Interviewer: The target is N-(5'-phosphoribosyl)anthranilate isomerase: MKIKVCGMKFPGNIRDLSKLPVCYMGMIFYDKSPRFADGLTFADVNILPSHIQRVGVFVNADIDFIMEKVNKYNLGLVQLHGSESAAFCKELDKTIPVIKAFNVSDISDFGQTKVYEDACSYFLFDTKTPQHGGSGLKFDWQILDAYTGKRNFFLSGGISAGDTESIKKIQHPKFYGIDLNSKFETEPGLKDITQLQQFIKALVL

The starting binder is a nanobody: QLQLVESGGGLVQAGGSMRLSCAASRNPGFLNVGWHRQAPGKQRELVAKIVMEITVYADSVKGRFTISRDNTKNTVYLQMNSLKVEDTAVYYCAASNDILRFDYWGQGTQVTVSS

Where do they meet?

Designer: The site combines the target's N-terminal Met1 to Ile3, its C-terminal helix and tail from Lys201 to Leu205, the stretch from Lys19 to Pro21, and His51. Numbering runs sequentially along each chain, without an antibody scheme. Every structure and effect here comes from computer predictions of the interface, not from measurement.

Interviewer: What does Val56Thr/Asn97Met do? In the binder, CDR2's Val56 touches target Leu205, and CDR3's Asn97 hydrogen-bonds through its backbone to target Lys2.

Designer: It ranks far worse than the parent sequence, the best design so far. No reliable binding pose emerges, so contacts cannot tell us which edit is responsible.

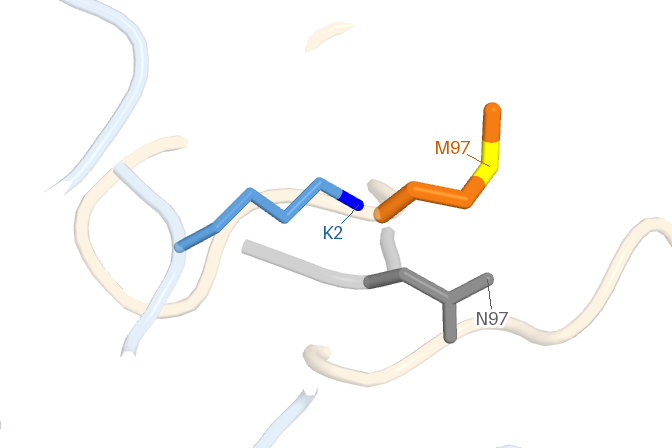
Asn97Met near target Lys2, with the old side chain gray, the new one orange and target residues blue. Only one of the repeated predictions is pictured each time, with dashes for its possible hydrogen bonds; only those that persist from model to model count as bonds in the text.

Interviewer: And Lys49Tyr? This CDR2 lysine lies against target Val204 and hydrogen-bonds to its backbone.

Designer: The ranking hardly moves, so the parent sequence stays. Tyrosine keeps the contact without the hydrogen bond, while other contacts shift. That bond seems dispensable.

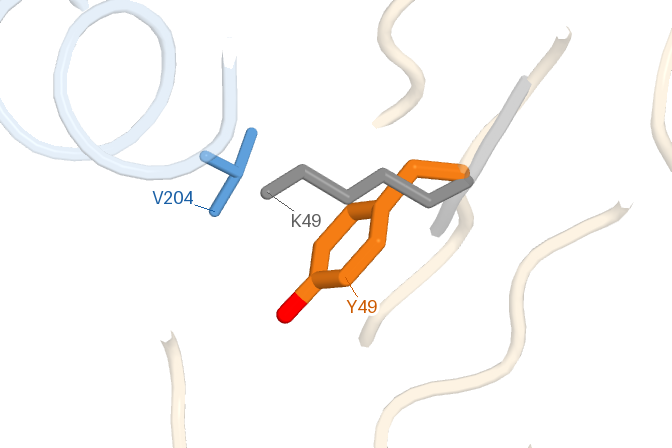
Lys49Tyr beside target Val204, with the old binder overlaid on the new pose.

Interviewer: What about Leu31Tyr/Ile54Leu? CDR1's Leu31 meets target His51, and CDR2's Ile54 meets target Lys201 and Val204.

Designer: That pair is expected to reduce affinity greatly and is dropped. The binder cannot be placed with confidence. Either the larger ring or the altered branching could disturb the fit.

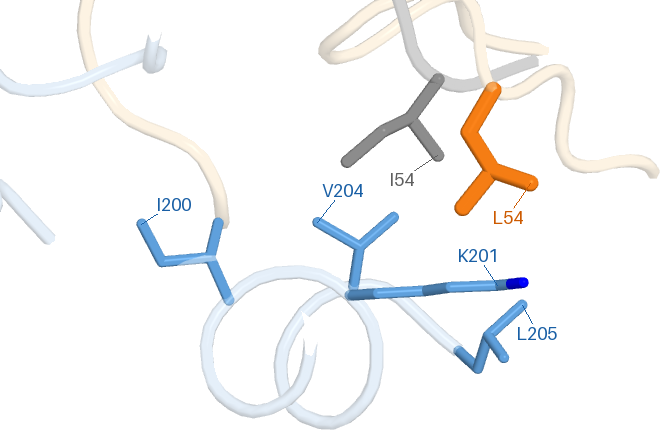
Ile54Leu among target Ile200, Lys201, Val204 and Leu205.

Interviewer: Take Lys49Val/Ile99Leu. Lys49 bonds to target Val204, while CDR3's Ile99 touches target Met1, Ile3, Leu203 and Val204 and shares a backbone hydrogen bond with that methionine.

Designer: This design ranks better and becomes the parent sequence. Val49 has no consistent contact, and Leu99 retains only target Ile3. Binder Phe30 replaces Leu31 against target His51, framework Leu46 reaches target Leu205, and binder Ile54 gains target Pro21. The interface may settle more favorably overall, but neither edit can be credited alone.

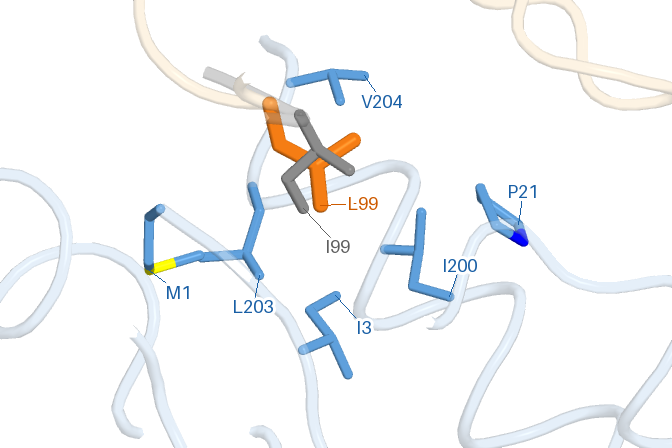
Ile99Leu amid target Met1, Ile3, Pro21, Ile200, Leu203 and Val204.

Interviewer: How does Phe30Gln/Val51Trp fare? CDR1's Phe30 rests on target His51, and CDR2's Val51 on target Pro21.

Designer: It ranks worse and is set aside. Yet Gln30 hydrogen-bonds to the histidine, Trp51 adds target Ile200, and Leu99 recovers the backbone bond to target Met1. These gains don't explain the decline, though burying a polar amide or accommodating tryptophan could carry a cost.

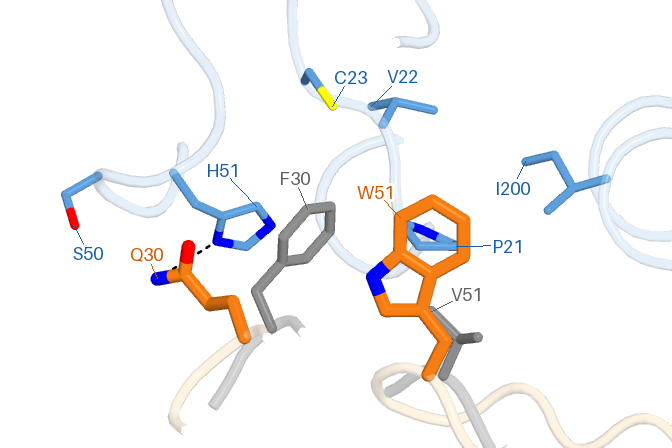
Phe30Gln/Val51Trp near target Pro21, His51 and Ile200.

Interviewer: And Phe30Gln/Leu100Tyr? Phe30 touches target His51, and CDR3's Leu100 now touches target Met1, Lys168 and Leu203.

Designer: Affinity is expected to fall, so neither edit stays. Gln30 loses the histidine, and Tyr100 meets target Met1 and Val204. The binder also loses Met52's contact with target Lys19 and Asn97's bond to target Lys2. Tyrosine may displace CDR3, but glutamine could contribute too.

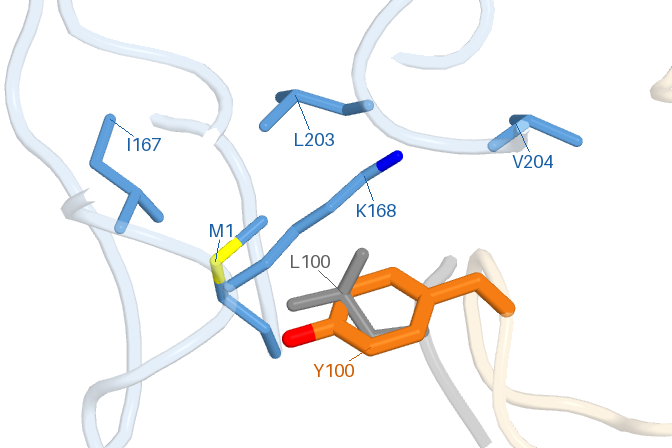
Leu100Tyr beside target Met1, Lys168, Leu203 and Val204.

Interviewer: What of Ile54Val/Val56Leu? Ile54 currently meets target Pro21, Gln197 and Lys201; Val56 meets target Lys201, Val204 and Leu205.

Designer: It ranks about level, leaving the parent sequence in place. Val54 keeps only target Pro21, and Leu56 only target Val204. New interactions, including a salt bridge from binder Asp59 to target Lys201, may offset the losses.

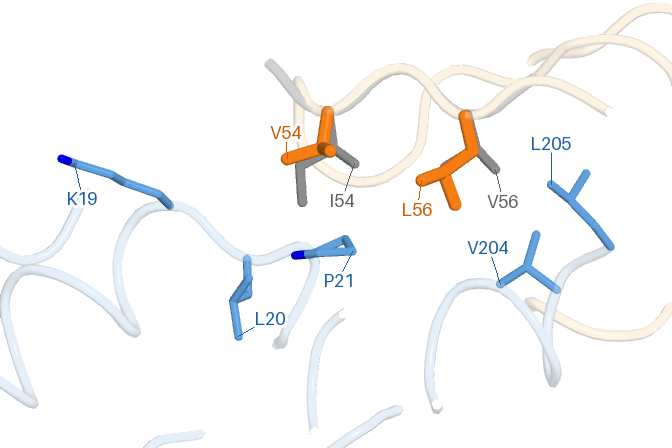
Ile54Val/Val56Leu near target Pro21, Val204 and Leu205, with the old binder overlaid on the new pose.

Interviewer: Consider Gly29Ser/Asn97Ser. CDR1's Gly29 has no regular partner, and Asn97 has its backbone bond to target Lys2.

Designer: Predicted affinity is essentially unchanged, and the pair isn't kept. Ser29 also lacks a partner, while Ser97 only grazes the lysine. Asparagine seems unnecessary here.

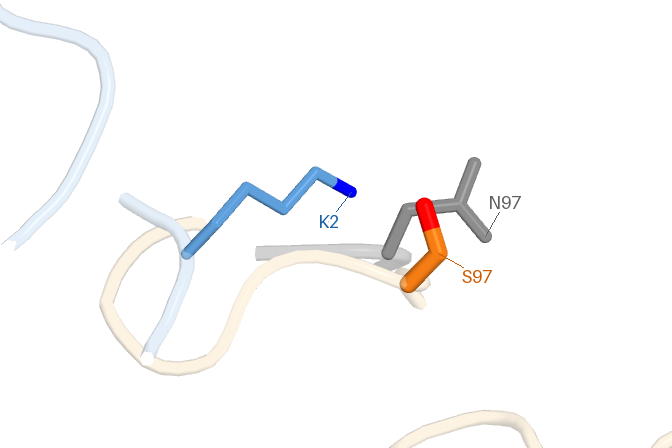
Asn97Ser next to target Lys2.

Interviewer: What happens with Val56Ile alone, where valine sits against target Lys201, Val204 and Leu205?

Designer: The design ranks worse, so valine remains. Isoleucine touches the same residues, but binder Ile54 loses target Pro21. The extra bulk may nudge CDR2 out of position.

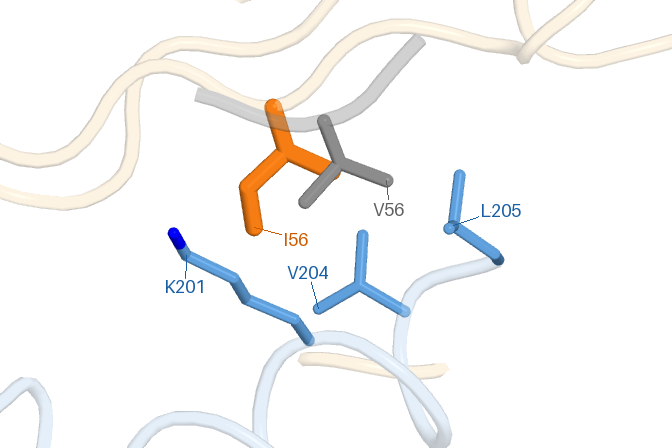
Val56Ile against target Lys201, Val204 and Leu205.

Interviewer: And Phe30Thr, replacing the ring that touches target His51?

Designer: There is no appreciable change in rank, and phenylalanine stays. Threonine makes no lasting contact, suggesting the ring contributes little in this parent sequence.

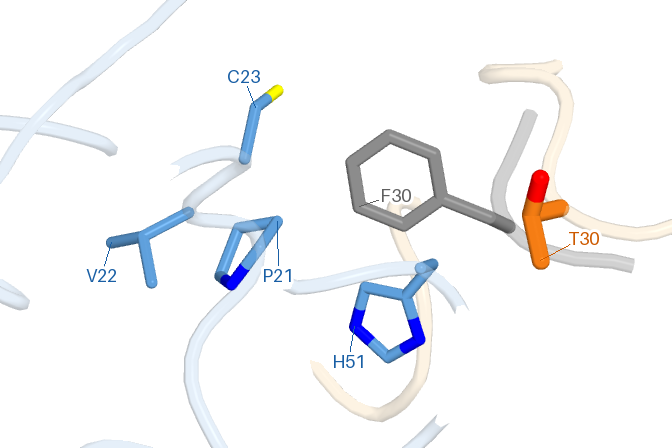
Phe30Thr near target Pro21, Val22, Cys23 and His51.

Interviewer: What about Val56Ala, at the valine facing target Lys201, Val204 and Leu205?

Designer: It is expected to enhance affinity and is carried forward. Alanine keeps target Lys201 and Leu205 but releases Val204, and binder Leu100 loses target Leu203. Given the isoleucine result, space here looks tight. Leucine was tolerated, but alongside a smaller residue 54 and rearranged contacts.

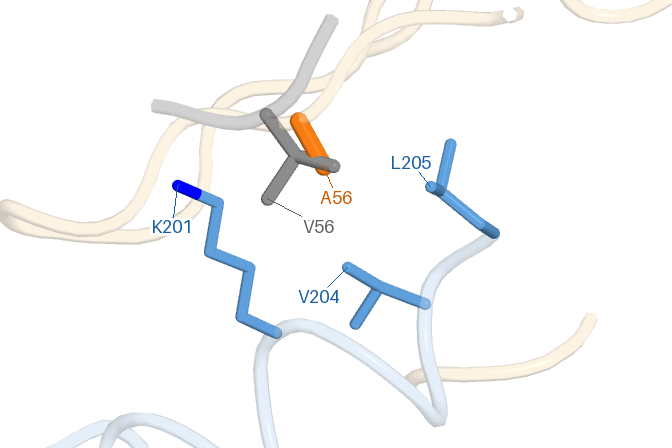
Val56Ala against target Lys201, Val204 and Leu205.

Interviewer: How about Val49Ile/Thr55Tyr in CDR2? Val49 now touches target Val204, while Thr55 just brushes target Lys201.

Designer: This ranks worse and is discarded. Both new residues keep those contacts. Binder Leu100 regains target Leu203, and binder Phe30 loses target His51. Both edits add bulk, but the contacts offer no clear cause.

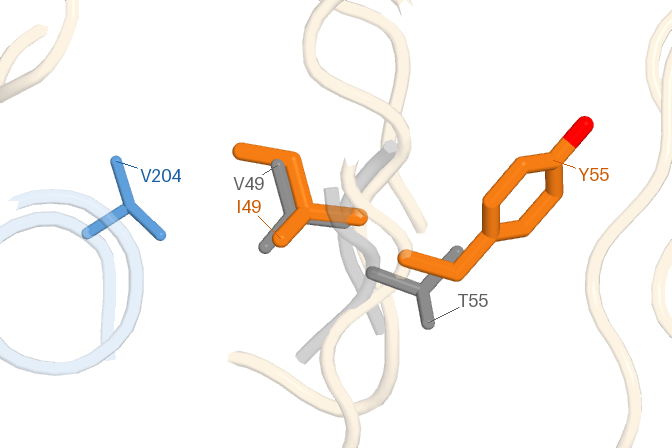
Val49Ile/Thr55Tyr with target Val204.

Interviewer: What does Phe30Leu do, with phenylalanine lying against target His51?

Designer: The design roughly ties with the parent sequence and isn't adopted. Leucine touches the same histidine, apparently standing in for the ring.

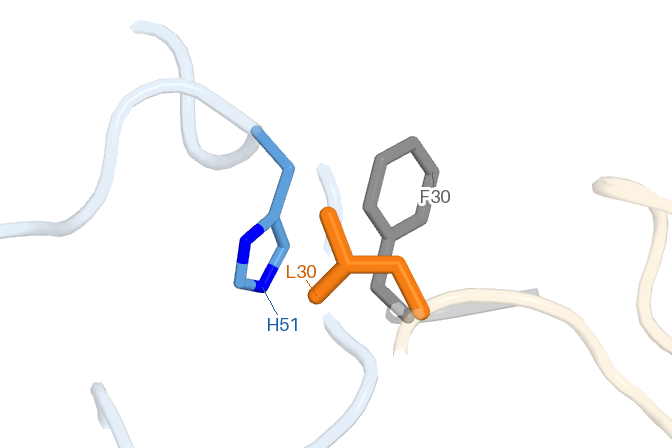
Phe30Leu beside target His51.

Interviewer: And Tyr57Leu/Asp98Trp? CDR2's Tyr57 skims target Leu205. CDR3's Asp98 touches target Met1 and hydrogen-bonds to its backbone.

Designer: Together they rank better, giving a new parent sequence. Leu57 remains peripheral, whereas Trp98 spreads across target Met1, Lys2 and Tyr176. Binder Leu100 gains target Leu203 and Val204, while Ala56 loses target Lys201. The broad indole plausibly covers more nonpolar surface than aspartate, although this design doesn't separate the edits.

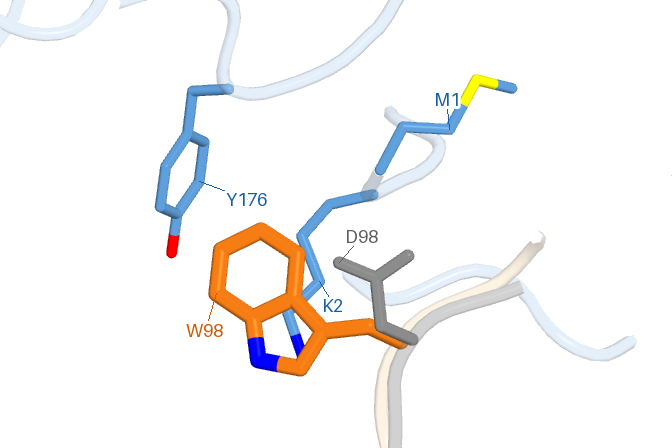
Asp98Trp with target Met1, Lys2 and Tyr176.

Interviewer: What does Phe30Leu do in this parent sequence, where phenylalanine still meets target His51?

Designer: Here it is expected to enhance affinity, and it is kept. Leucine again touches the histidine, so contacts don't explain the difference. Its effect may depend on the edits at binder positions 57 and 98.

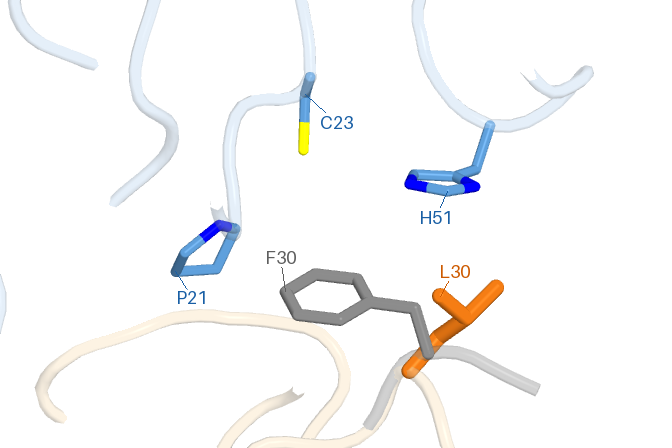
Phe30Leu near target Pro21, Cys23 and His51.

Interviewer: And Ala56Val/Trp98Asp? Ala56 touches target Leu205, and Trp98 covers target Met1, Lys2 and Tyr176.

Designer: The double reversion ranks far worse and is dropped. Val56 regains target Lys201 and Val204. Asp98 forms a salt bridge with target Lys2 but leaves Met1 and Tyr176, and binder Leu100 loses target Val204. The charge pair apparently cannot compensate for renewed crowding and lost aromatic coverage, whose separate shares are unknown.

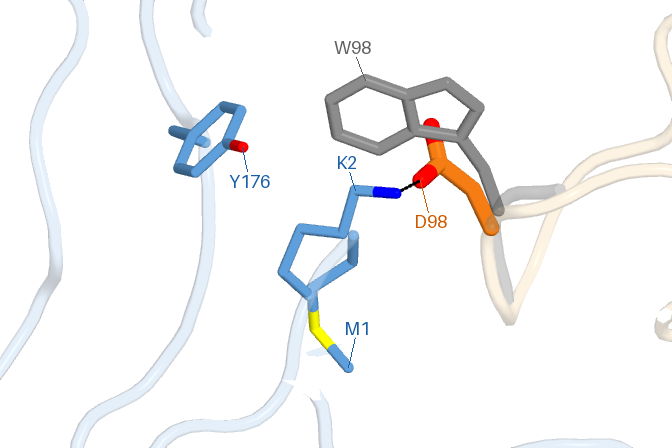
Trp98Asp with target Met1, Lys2 and Tyr176.

Interviewer: Which design is best overall?

Designer: The one carrying Phe30Leu/Lys49Val/Val56Ala/Tyr57Leu/Asp98Trp/Ile99Leu. It ranks far better than the start, with a confidently predicted interface: QLQLVESGGGLVQAGGSMRLSCAASRNPGLLNVGWHRQAPGKQRELVAVIVMEITALADSVKGRFTISRDNTKNTVYLQMNSLKVEDTAVYYCAASNWLLRFDYWGQGTQVTVSS

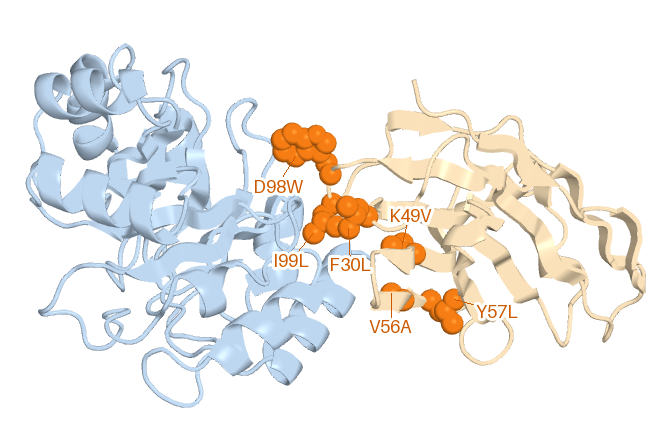
The final complex, with the target pale blue, the binder pale orange and side chains differing from the start as orange spheres.

Interviewer: So what does this target want from a binder?

Designer: The predictions favor a largely hydrophobic surface with carefully sized side chains. In CDR3, that means a broad aromatic at 98 over target Met1, Lys2 and Tyr176, followed by leucines at 99 and 100 spanning the target's two ends. The hydrogen bonds there come from the binder's backbone at 97 and 99.

In CDR2, aliphatic Val51, Met52 and Ile54 gather around target Pro21, with the isoleucine also reaching the C-terminal helix. Binder Val49 meets target Val204, while a small alanine at 56 joins framework Leu46 against target Leu205. Facing target His51, binder position 30 tolerates several side chains, with leucine favored in the final context.

The predictions argue against isoleucine at 56 and against restoring Val56 and Asp98 together. Glutamine at 30, the bulkier pair at 49 and 55, Trp51 and Tyr100 warrant caution, though each appears only in combined edits. Val56Thr/Asn97Met and Leu31Tyr/Ile54Leu are pairs to avoid. At this site, predicted affinity seems to follow fit more closely than added hydrogen bonds or salt bridges.